Antibody Fv mutants against DhaM

The target was DhaM, the phosphoryl donor subunit of PEP-dependent dihydroxyacetone kinase 2 from Listeria innocua serovar 6a.

Target sequence (residues unprefixed): MISIVLVSHSQKITEGLQEMIVEMVGDTVHIISSGGTGDGRLGTNALMIADNIATCTNSEHIYIFCDIGSAILSAETALELLDTELLEKTTIIDAPLVEGAFTAAVQSLVNPSKEAILQELTNVH

Starting Fv (heavy chain H:, light chain L:, each numbered sequentially): VH: QVQLVQSGAEVKKPGSSVKVSCKASGGSYDDDAFSWVRQAPGQGLEYLGWILVSEDLTKYNEKFKGRVTITADKSTSTAYMELSSLRSEDTAVYYCARAGITDDRFYGDFEYWGQGTMVTVSS VL: DVVMTQSPLSLPVTLGQPASISCRSSQSFDPIQAKRVLYWFQQRPGQSPRRLIYKLSNRDSGVPDRFSGSGSGTDFTLKISRVEAEDVGVYYCMQTRQPPRTFGQGTKLEIK

Co-folded model of the target and the binder:
């Protein structure tokens, strides 16, 4: 099982994207909405992102997708808060949020290996 | 273009504290992480820690935990690094640095550097 | 902490000749992480450090194409295809894979 963590300044964006992906792939992929500040405001929350990653204890790998540069910075900051085990299985993906997250989720249905998913993500523009 | 301007050189006695400022201008102020690095004379670079201003979050290199404090003032786009209980081996140039960020990409750590602040600790 | 060990520490080079600086990490980085976490900096005499290479192999804007970065596992290399006089200075590698960020001890490049 893999986990996909969605990061944006907007909780509504990441919740909507989560809903769309789950409709396509079901419960076989763990999709986590991590947008917004956690209290309904626009922004990011690196502690919340790190806490959400920490819930992915059974995942073989954890893929983070972000929509804009400051969301990427918050996600990079969250990686610094992880213990070593989680950090080793977590990757921020340099790909567009929507297309990248869909690609990772769909690819995991075919072959959930880290190598297969990362190879497929190199084709996302 | 982000520019980082630091406060001037300081001479301090052992046991005192120093506070170095770093003012950012240009670019987007909302990409607001500041990192601090030092370099003793003739030596290499050593990482101190960072602040993410928008989230009021700090993380320190454990080597300096308890002596280093990093703060910021968002209204002036200025970060501060304070080092307490100064020793002669804290004599160094102190740099602030920031990541490179655009609307859609993260261009990695330490793209922008301040000019450095010489701190000399002597009796 | 991840230790980054540079070799050589002093590198005298003839103008126009290639130069190669090695950086070895105490922990292995898988190929995907290496492309995210490995950096090179140049510090000219009397100046602040300047980033040359970010995320393993990407040159910063304004960095000449004679500079290239590569590597995998524990072994990383900065190459200068033809050394010019302006290349004099100290070069540092850095990793961001494992907090805290750590630098190599530096390689001083000099013209013979």
């Amino acid at each position: 099982m893999i986990s996909i963590v969605l990061v944006s300044h907007s909780q509504k964006i990441t919740e909507g994207l989560q809903e769309m992906i789950v409709e396509m792939v079901g419960d076989t992929v763990h999709i986590i909405s991590s947008g917004g500040t956690g209290d309904g405001r626009l922004g990011t929350n690196a502690l919340m992102i790190a806490d959400n990653i920490a819930t992915c204890t059974n995942s073989e790998h954890i893929y983070i997708f972000c929509d804009i540069g400051s969301a990427i910075l918050s996600a990079e900051t969250a990686l610094e808060l992880l213990d070593t085990e989680l950090l080793e299985k977590t990757t921020i993906i340099d790909a567009p949020l929507v297309e990248g997250a869909f690609t990772a989720a769909v690819q995991s249905l075919v072959n959930p290996s880290k190598e297969a998913i990362l190879q497929e993500l190199t084709n996302v523009h | 273009q982000v520019q980082l301007v630091q406060s001037g050189a300081e001479v301090k006695k052992p046991g005192s504290s120093v506070k170095v400022s770093c003012k950012a201008s240009g670019g987007s102020y909302d990409d607001d992480a500041f990192s601090w690095v030092r370099q003793a004379p003739g030596q290499g670079l050593e990482y101190l820690g960072w602040i993410l201003v928008s989230e009021d979050l700090t993380k320190y290199n454990e080597k300096f935990k308890g002596r280093v404090t990093i703060t910021a003032d968002k209204s002036t786009s200025t970060a501060y690094m304070e080092l307490s209980s100064l020793r002669s081996e804290d004599t160094a140039v102190y740099y602030c640095a920031r990541a490179g960020i655009t609307d859609d990409r993260f261009y990695g750590d330490f793209e922008y550097w301040g000019q450095g602040t010489m701190v000399t600790v002597s009796s | 902490d991840v230790v980054m060990t540079q070799s050589p520490l002093s590198l005298p080079v003839t103008l126009g000749q290639p130069a190669s600086i090695s950086c070895r990490s105490s922990q292995s980085f898988d190929p995907i992480q290496a492309k995210r976490v490995l950096y090179w900096f140049q510090q000219r005499p009397g100046q602040s450090p300047r980033r040359l290479i970010y995320k393993l192999s990407n040159r910063d804007s304004g960095v000449p194409d004679r500079f290239s970065g590569s590597g995998s596992g524990t072994d990383f290399t900065l190459k200068i295809s033809r050394v010019e006089a302006e290349d004099v200075g100290v070069y540092y590698c850095m990793q961001t894979r494992q907090p805290p960020r750590t630098f190599g001890q530096g390689t001083k490049l000099e013209i013979k």

All structures and outcomes were computational predictions, and none was confirmed by experiment.

Arginine in place of L:Gln98 came out slightly ahead of the starting Fv in the prediction. The glutamine had only grazed Thr84 and Leu87, whereas the longer, positive arginine lay against Glu88 and formed a salt bridge, a plausible source of the small gain. This mutant became the template for further edits.

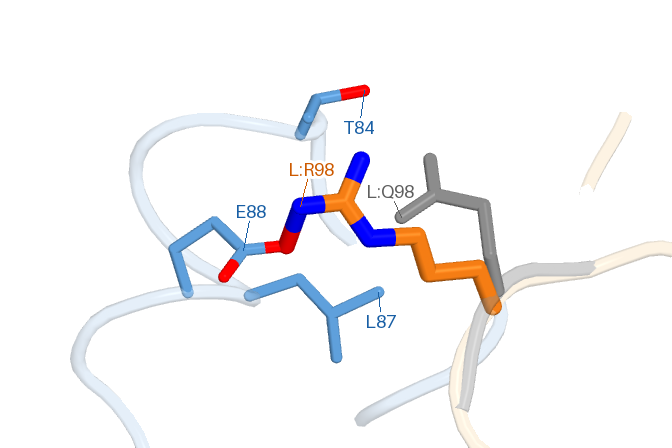
Arginine (orange) in place of L:Gln98 (gray), with target Thr84, Leu87 and Glu88 (blue). The close-ups each come from a single predicted structure, whose polar contacts are dashed; some don't hold up in repeat predictions, and the text doesn't count them.

Valine in place of H:Ile101, with leucine in place of L:Arg97, was inferior by the score. Valine still touched Gly69 and Leu73 and added Ser70. Leucine stayed against Leu87 but lost arginine's hydrogen bonds to the backbone of Leu87 and Glu88. Heavy-chain hydrogen bonds to Glu80 also disappeared. Neither edit could be blamed separately, and the template stood.

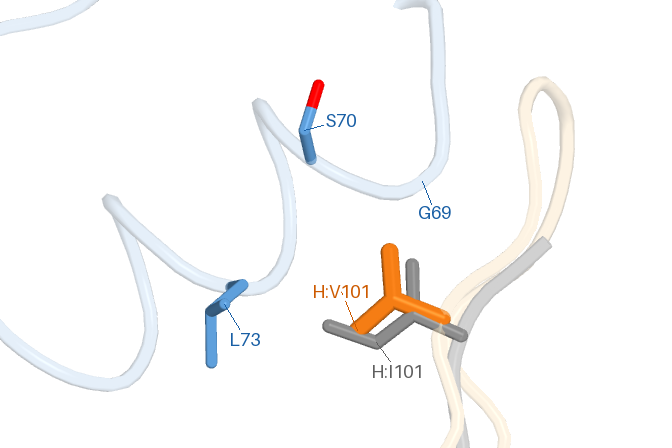
Valine in place of H:Ile101, with target Gly69, Ser70 and Leu73.

Tryptophan in place of H:Leu57 was predicted to be strongly deleterious. It kept the Leu47 contact and reached Leu81, but H:Trp50 lost its hydrogen bond to Glu80, and H:Asp109 came close to the like-charged Glu76. The bulky ring may have disturbed how the Fv sat. Leucine was retained.

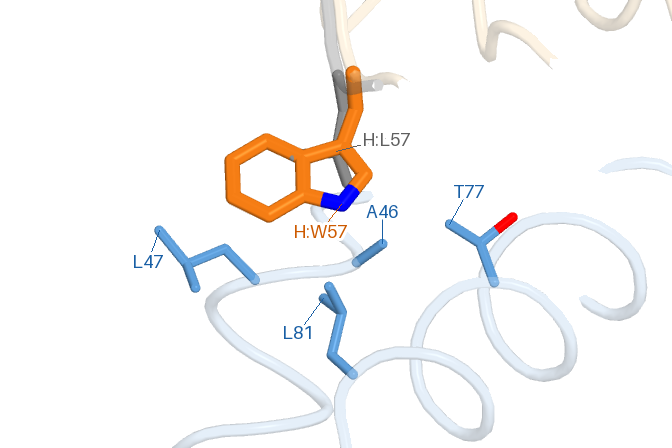
Tryptophan in place of H:Leu57, with target Ala46, Leu47, Thr77 and Leu81.

Alanine in place of H:Glu111 was predicted to be neutral and was not kept. Neither side chain made a lasting contact with the target, which probably explained the tolerance.

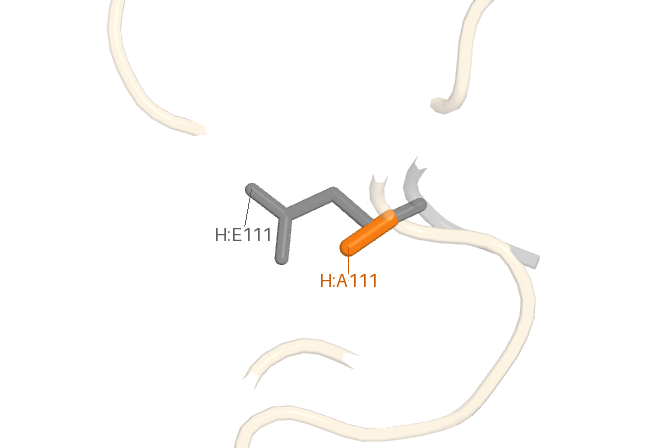
Alanine in place of H:Glu111, with no target residue near enough to draw.

A mutant with leucine in place of H:Glu55, histidine in place of H:Ile101, leucine in place of L:Ile32 and tyrosine in place of L:Arg36 came out far behind the template. The hydrogen bonds from H:Glu55 to Thr44, Ser74 and the Ala46 backbone vanished, as did the contacts of H:Ile101 with Gly69 and Leu73 and the salt bridge from L:Arg36 to Glu76. The Fv shifted, with L:Leu32 moving from Leu118 to Ile93 and the tyrosine lying against Ile72 and Ile92 through Asp94. These new contacts apparently could not offset the combined losses, and the edits were dropped.

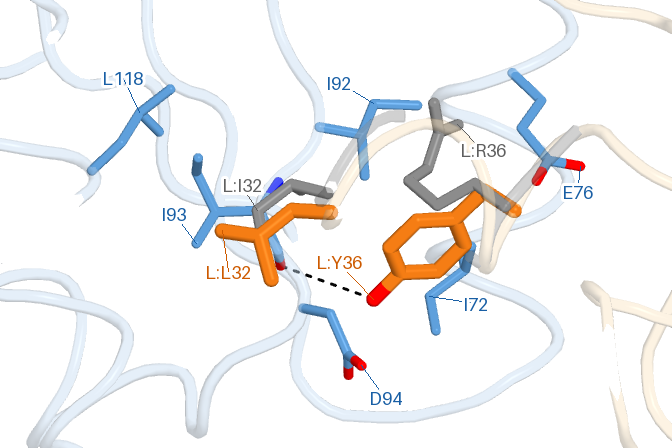
Tyrosine in place of L:Arg36 and leucine in place of L:Ile32, the old binder overlaid on the new pose, with target Ile72, Glu76, Ile93 and Leu118.

With glutamate in place of L:Ile32, the Fv was inferior by the score, so the template stayed. Glutamate kept Leu118 and touched Lys114 without forming a salt bridge. Nearby, L:Gln33 lost its hydrogen bond to Thr91 and L:Arg36 its bridge to Glu76. The cost may have lain in how the loop rearranged on this particular template.

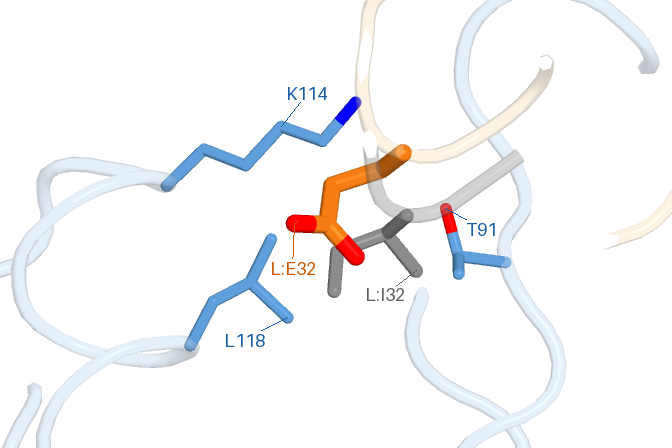
Glutamate in place of L:Ile32, with target Thr91, Lys114 and Leu118.

Arginine in place of H:Ala33, alanine in place of H:Glu55, asparagine in place of L:Gln33 and lysine in place of L:Arg98 together came out level with the template. Alanine gave up the glutamate's whole hydrogen-bond network, and the shorter asparagine no longer bonded to Thr91. However, H:Arg33 gained a hydrogen bond to Thr77, and lysine preserved the bridge to Glu88. Gains and losses may have cancelled, and nothing was carried forward.

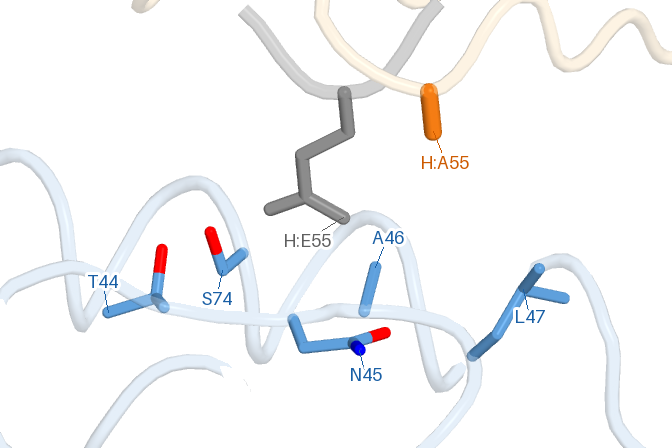
Alanine in place of H:Glu55, with target Thr44, Asn45, Ala46 and Ser74.

Glutamine in place of H:Asp31 left the score about unchanged and was not adopted. Both residues merely brushed Leu73, suggesting that the charge here mattered little.

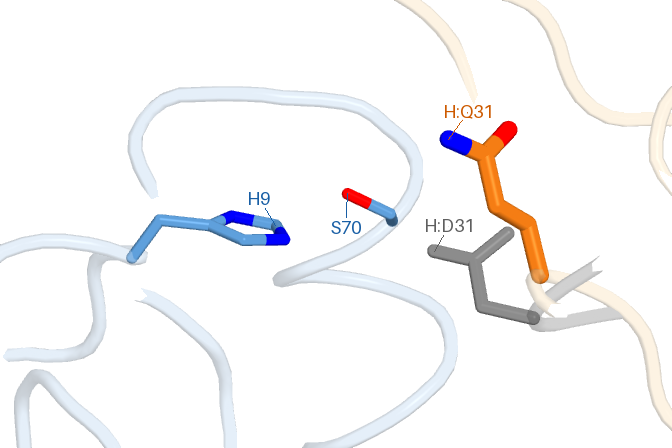
Glutamine in place of H:Asp31, with target His9 and Ser70.

The combination of isoleucine in place of H:Asp103, phenylalanine in place of H:Asp104, tyrosine in place of H:Asp109 and leucine in place of L:Arg97 was predicted to be beneficial. H:Ile103 kept a backbone-to-backbone hydrogen bond with Gly69. H:Phe104 also bonded to that backbone and rested on Ile68, while H:Tyr109 reached Leu73 from a position previously without steady contact. L:Leu97 again held Leu87 but lost arginine's hydrogen bonds. Trading carboxylates for hydrophobic side chains probably suited the nonpolar patch around Ile68 and Leu73, although no edit was isolated. This mutant became the template.

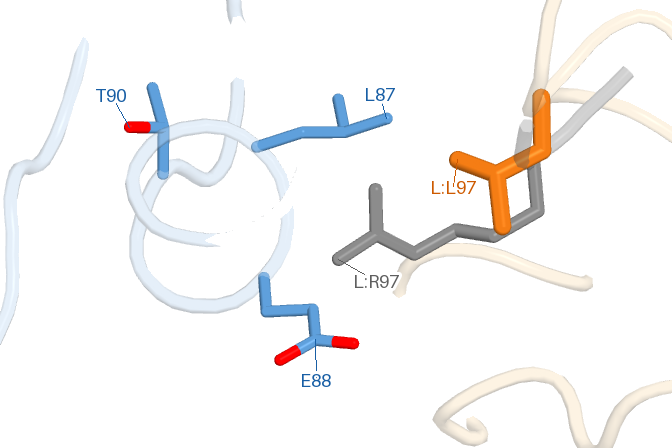
Leucine in place of L:Arg97, with target Leu87, Glu88 and Thr90.

Leucine in place of H:Glu55, glycine in place of H:Arg105, tyrosine in place of L:Ile32 and serine in place of L:Pro99 came out behind in the prediction. Leucine touched Ala46 and Leu47 but could not reproduce glutamate's hydrogen bonds, glycine removed a salt bridge to Asp94, and serine drew away from Glu80. Tyrosine added contact with Ile93 and a hydrogen bond to the Leu118 backbone. The polar losses may have outweighed those additions, and the set was discarded.

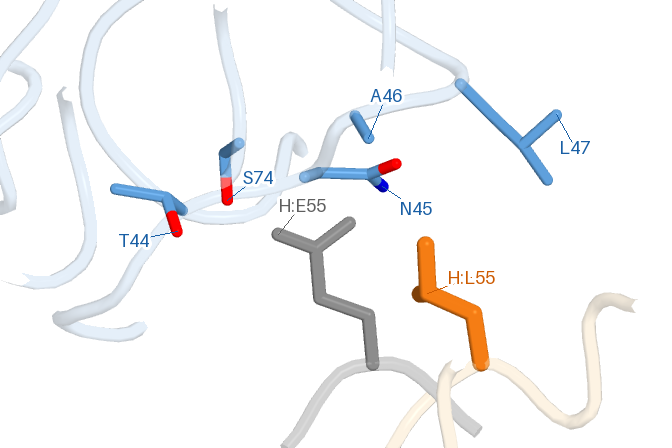
Leucine in place of H:Glu55, with target Thr44, Ala46, Leu47 and Ser74.

A mutant carrying phenylalanine in place of H:Tyr29, serine in place of H:Asp30, glutamine in place of H:Ala33 and serine in place of L:Pro99 was about equal by the score. The first two positions had scarcely engaged the target, glutamine met Leu73 as alanine had, and L:Ser99 loosened the contact with Glu80. The template was unchanged.

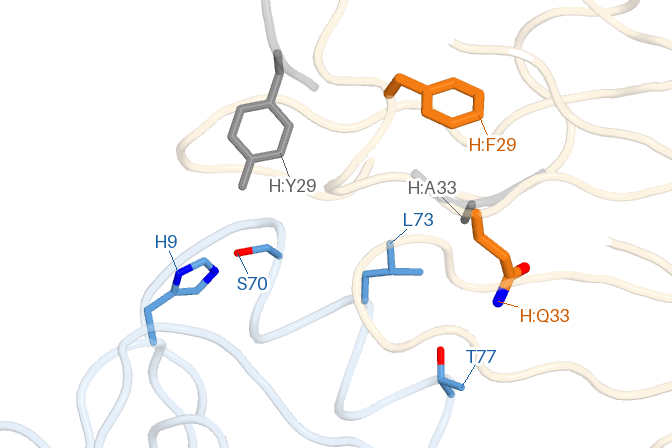
Glutamine in place of H:Ala33 and phenylalanine in place of H:Tyr29, with target His9, Ser70, Leu73 and Thr77.

For lysine in place of L:Thr96, the prediction was neutral. Threonine had hardly reached Glu80, while lysine formed salt bridges with both Glu76 and Glu80. The charge suited this acidic patch, but L:Gln33 lost its hydrogen bonds to the target backbone and L:Leu97 left Leu87, perhaps offsetting the gain. Threonine stayed.

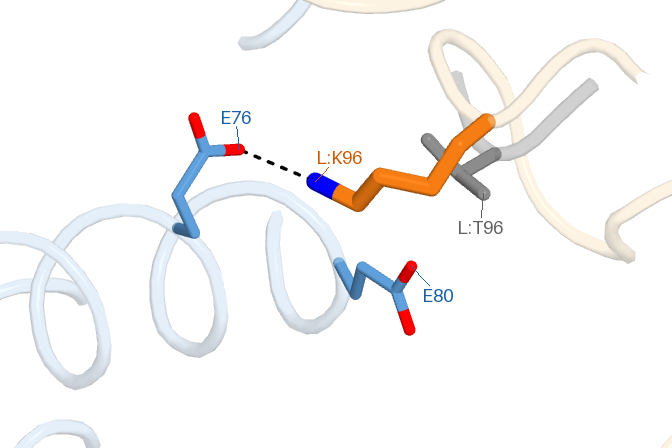
Lysine in place of L:Thr96, with target Glu76 and Glu80.

Glutamate in place of L:Ile32, paired with serine in place of L:Pro99, was slightly superior by the score. Glutamate lay against Thr91 and Leu118 just as isoleucine had, and serine kept only a faint contact with Glu80, so the contacts did not explain the gain. Since the same glutamate had been deleterious alone on an earlier template, its effect seemed to depend on context. Both edits entered the template.

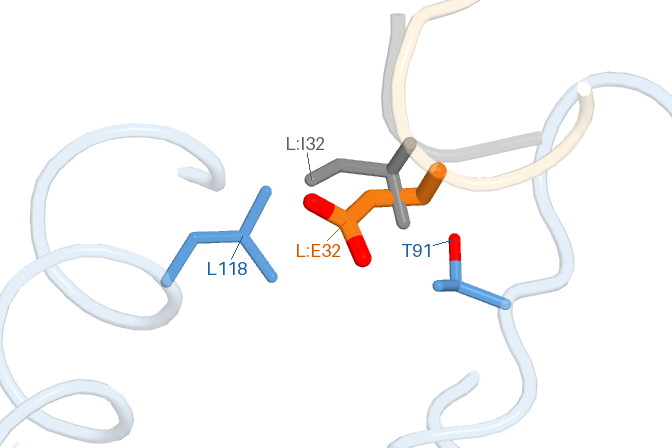
Glutamate in place of L:Ile32, with target Thr91 and Leu118.

Glutamine in place of L:Arg98, a return to the starting residue, came out level. It kept the hydrogen bond to Thr84 and the contact with Leu87 but lost the bridge to Glu88. Elsewhere, L:Glu32 gained a salt bridge to Lys114 and L:Arg36 lost its bridge to Glu76. The pairing with Glu88 thus appeared dispensable in this background, though the template kept arginine.

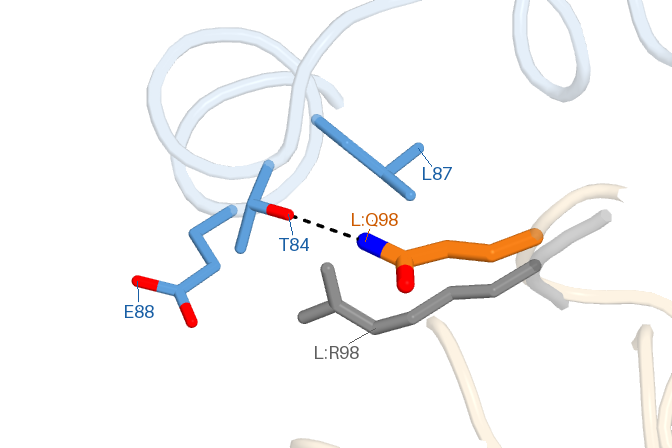
Glutamine in place of L:Arg98, with target Thr84, Leu87 and Glu88.

Asparagine in place of H:Tyr29 and tyrosine in place of L:Thr96 were jointly predicted to be deleterious. Asparagine lost only a marginal contact with Ser70, and the new tyrosine hydrogen-bonded to Glu76. However, L:Arg36 no longer lay against Glu76, and H:Phe104 lost its backbone bond to Gly69. Crowding near Glu76 or an altered heavy-chain loop could have been responsible. Neither edit was kept.

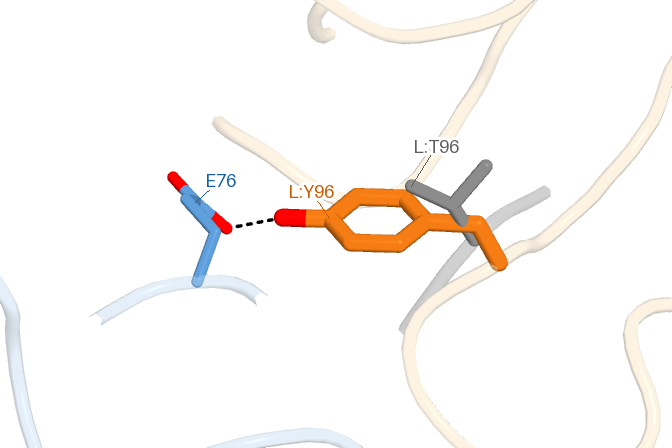
Tyrosine in place of L:Thr96, with target Glu76.

With methionine in place of H:Phe106 and tryptophan in place of L:Gln33, the mutant came out behind. Methionine retained Ile72 and Leu73 but lacked the ring's contact with Glu76. Tryptophan spread over Leu79, Leu87, Thr90 and Thr91, where glutamine had made little contact. Meanwhile, the bond from H:Phe104 to Gly69 and the bridge from L:Arg98 to Glu88 were lost, suggesting a poorer overall fit. The template stood.

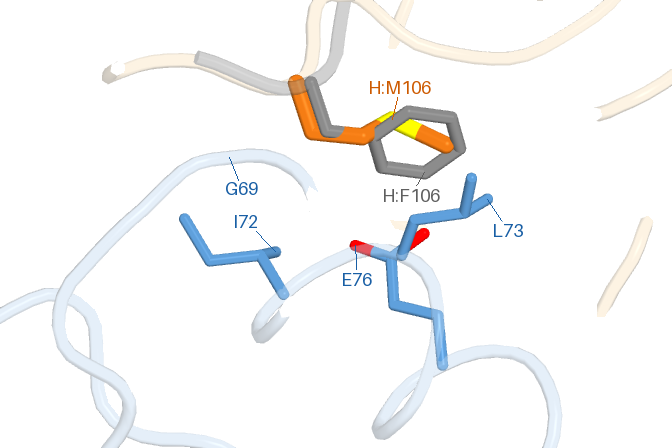
Methionine in place of H:Phe106, with target Gly69, Ile72, Leu73 and Glu76.

The best design was that last template, which carried H:Ile103, H:Phe104, H:Tyr109, L:Glu32, L:Leu97, L:Arg98 and L:Ser99. It came out far ahead of the starting Fv, with a confidently predicted interface.

Its sequence: VH: QVQLVQSGAEVKKPGSSVKVSCKASGGSYDDDAFSWVRQAPGQGLEYLGWILVSEDLTKYNEKFKGRVTITADKSTSTAYMELSSLRSEDTAVYYCARAGITIFRFYGYFEYWGQGTMVTVSS VL: DVVMTQSPLSLPVTLGQPASISCRSSQSFDPEQAKRVLYWFQQRPGQSPRRLIYKLSNRDSGVPDRFSGSGSGTDFTLKISRVEAEDVGVYYCMQTLRSPRTFGQGTKLEIK

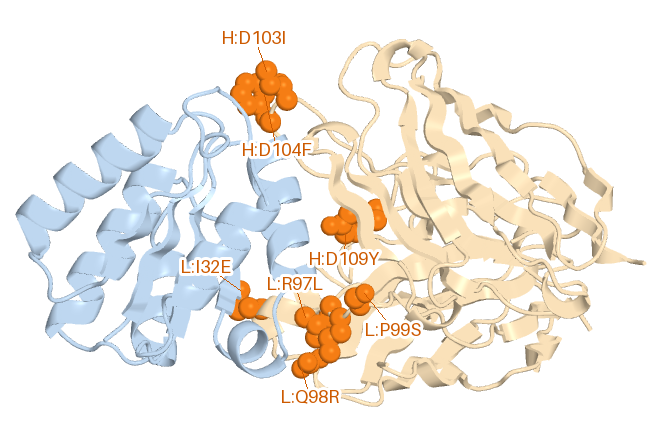
The final complex, with the target pale blue, the binder pale orange and side chains that differ from the start as orange spheres.

Overall, the predictions favored a hydrophobic third heavy-chain loop over Ile68, Gly69, Ile72 and Leu73. That meant aliphatic H:Ile101, aromatic H:Phe104, H:Phe106 and H:Tyr109, and backbone hydrogen bonds from H:Ile103 and H:Phe104 to Gly69. Alongside it, they favored H:Trp50 and H:Leu52 against Thr77, a modestly sized H:Leu57 against Leu47, and hydrogen bonding from H:Glu55 to Thr44, Ala46 and Ser74, although alanine there was tolerated in one combination.

On the light chain, the favored design matched charges: L:Arg36 and L:Lys55 with Glu76, L:Arg101 with Glu80, L:Asp30 with Lys114 and, less critically, L:Arg98 with Glu88. The clearest edit to avoid was tryptophan in place of H:Leu57. Leucine in place of H:Glu55 and aromatic residues in place of L:Ile32, L:Gln33, L:Arg36 or L:Thr96 appeared only in mutants that came out behind, though always with other edits. Added bulk or extra salt bridges generally brought no predicted benefit when established contacts were lost in exchange.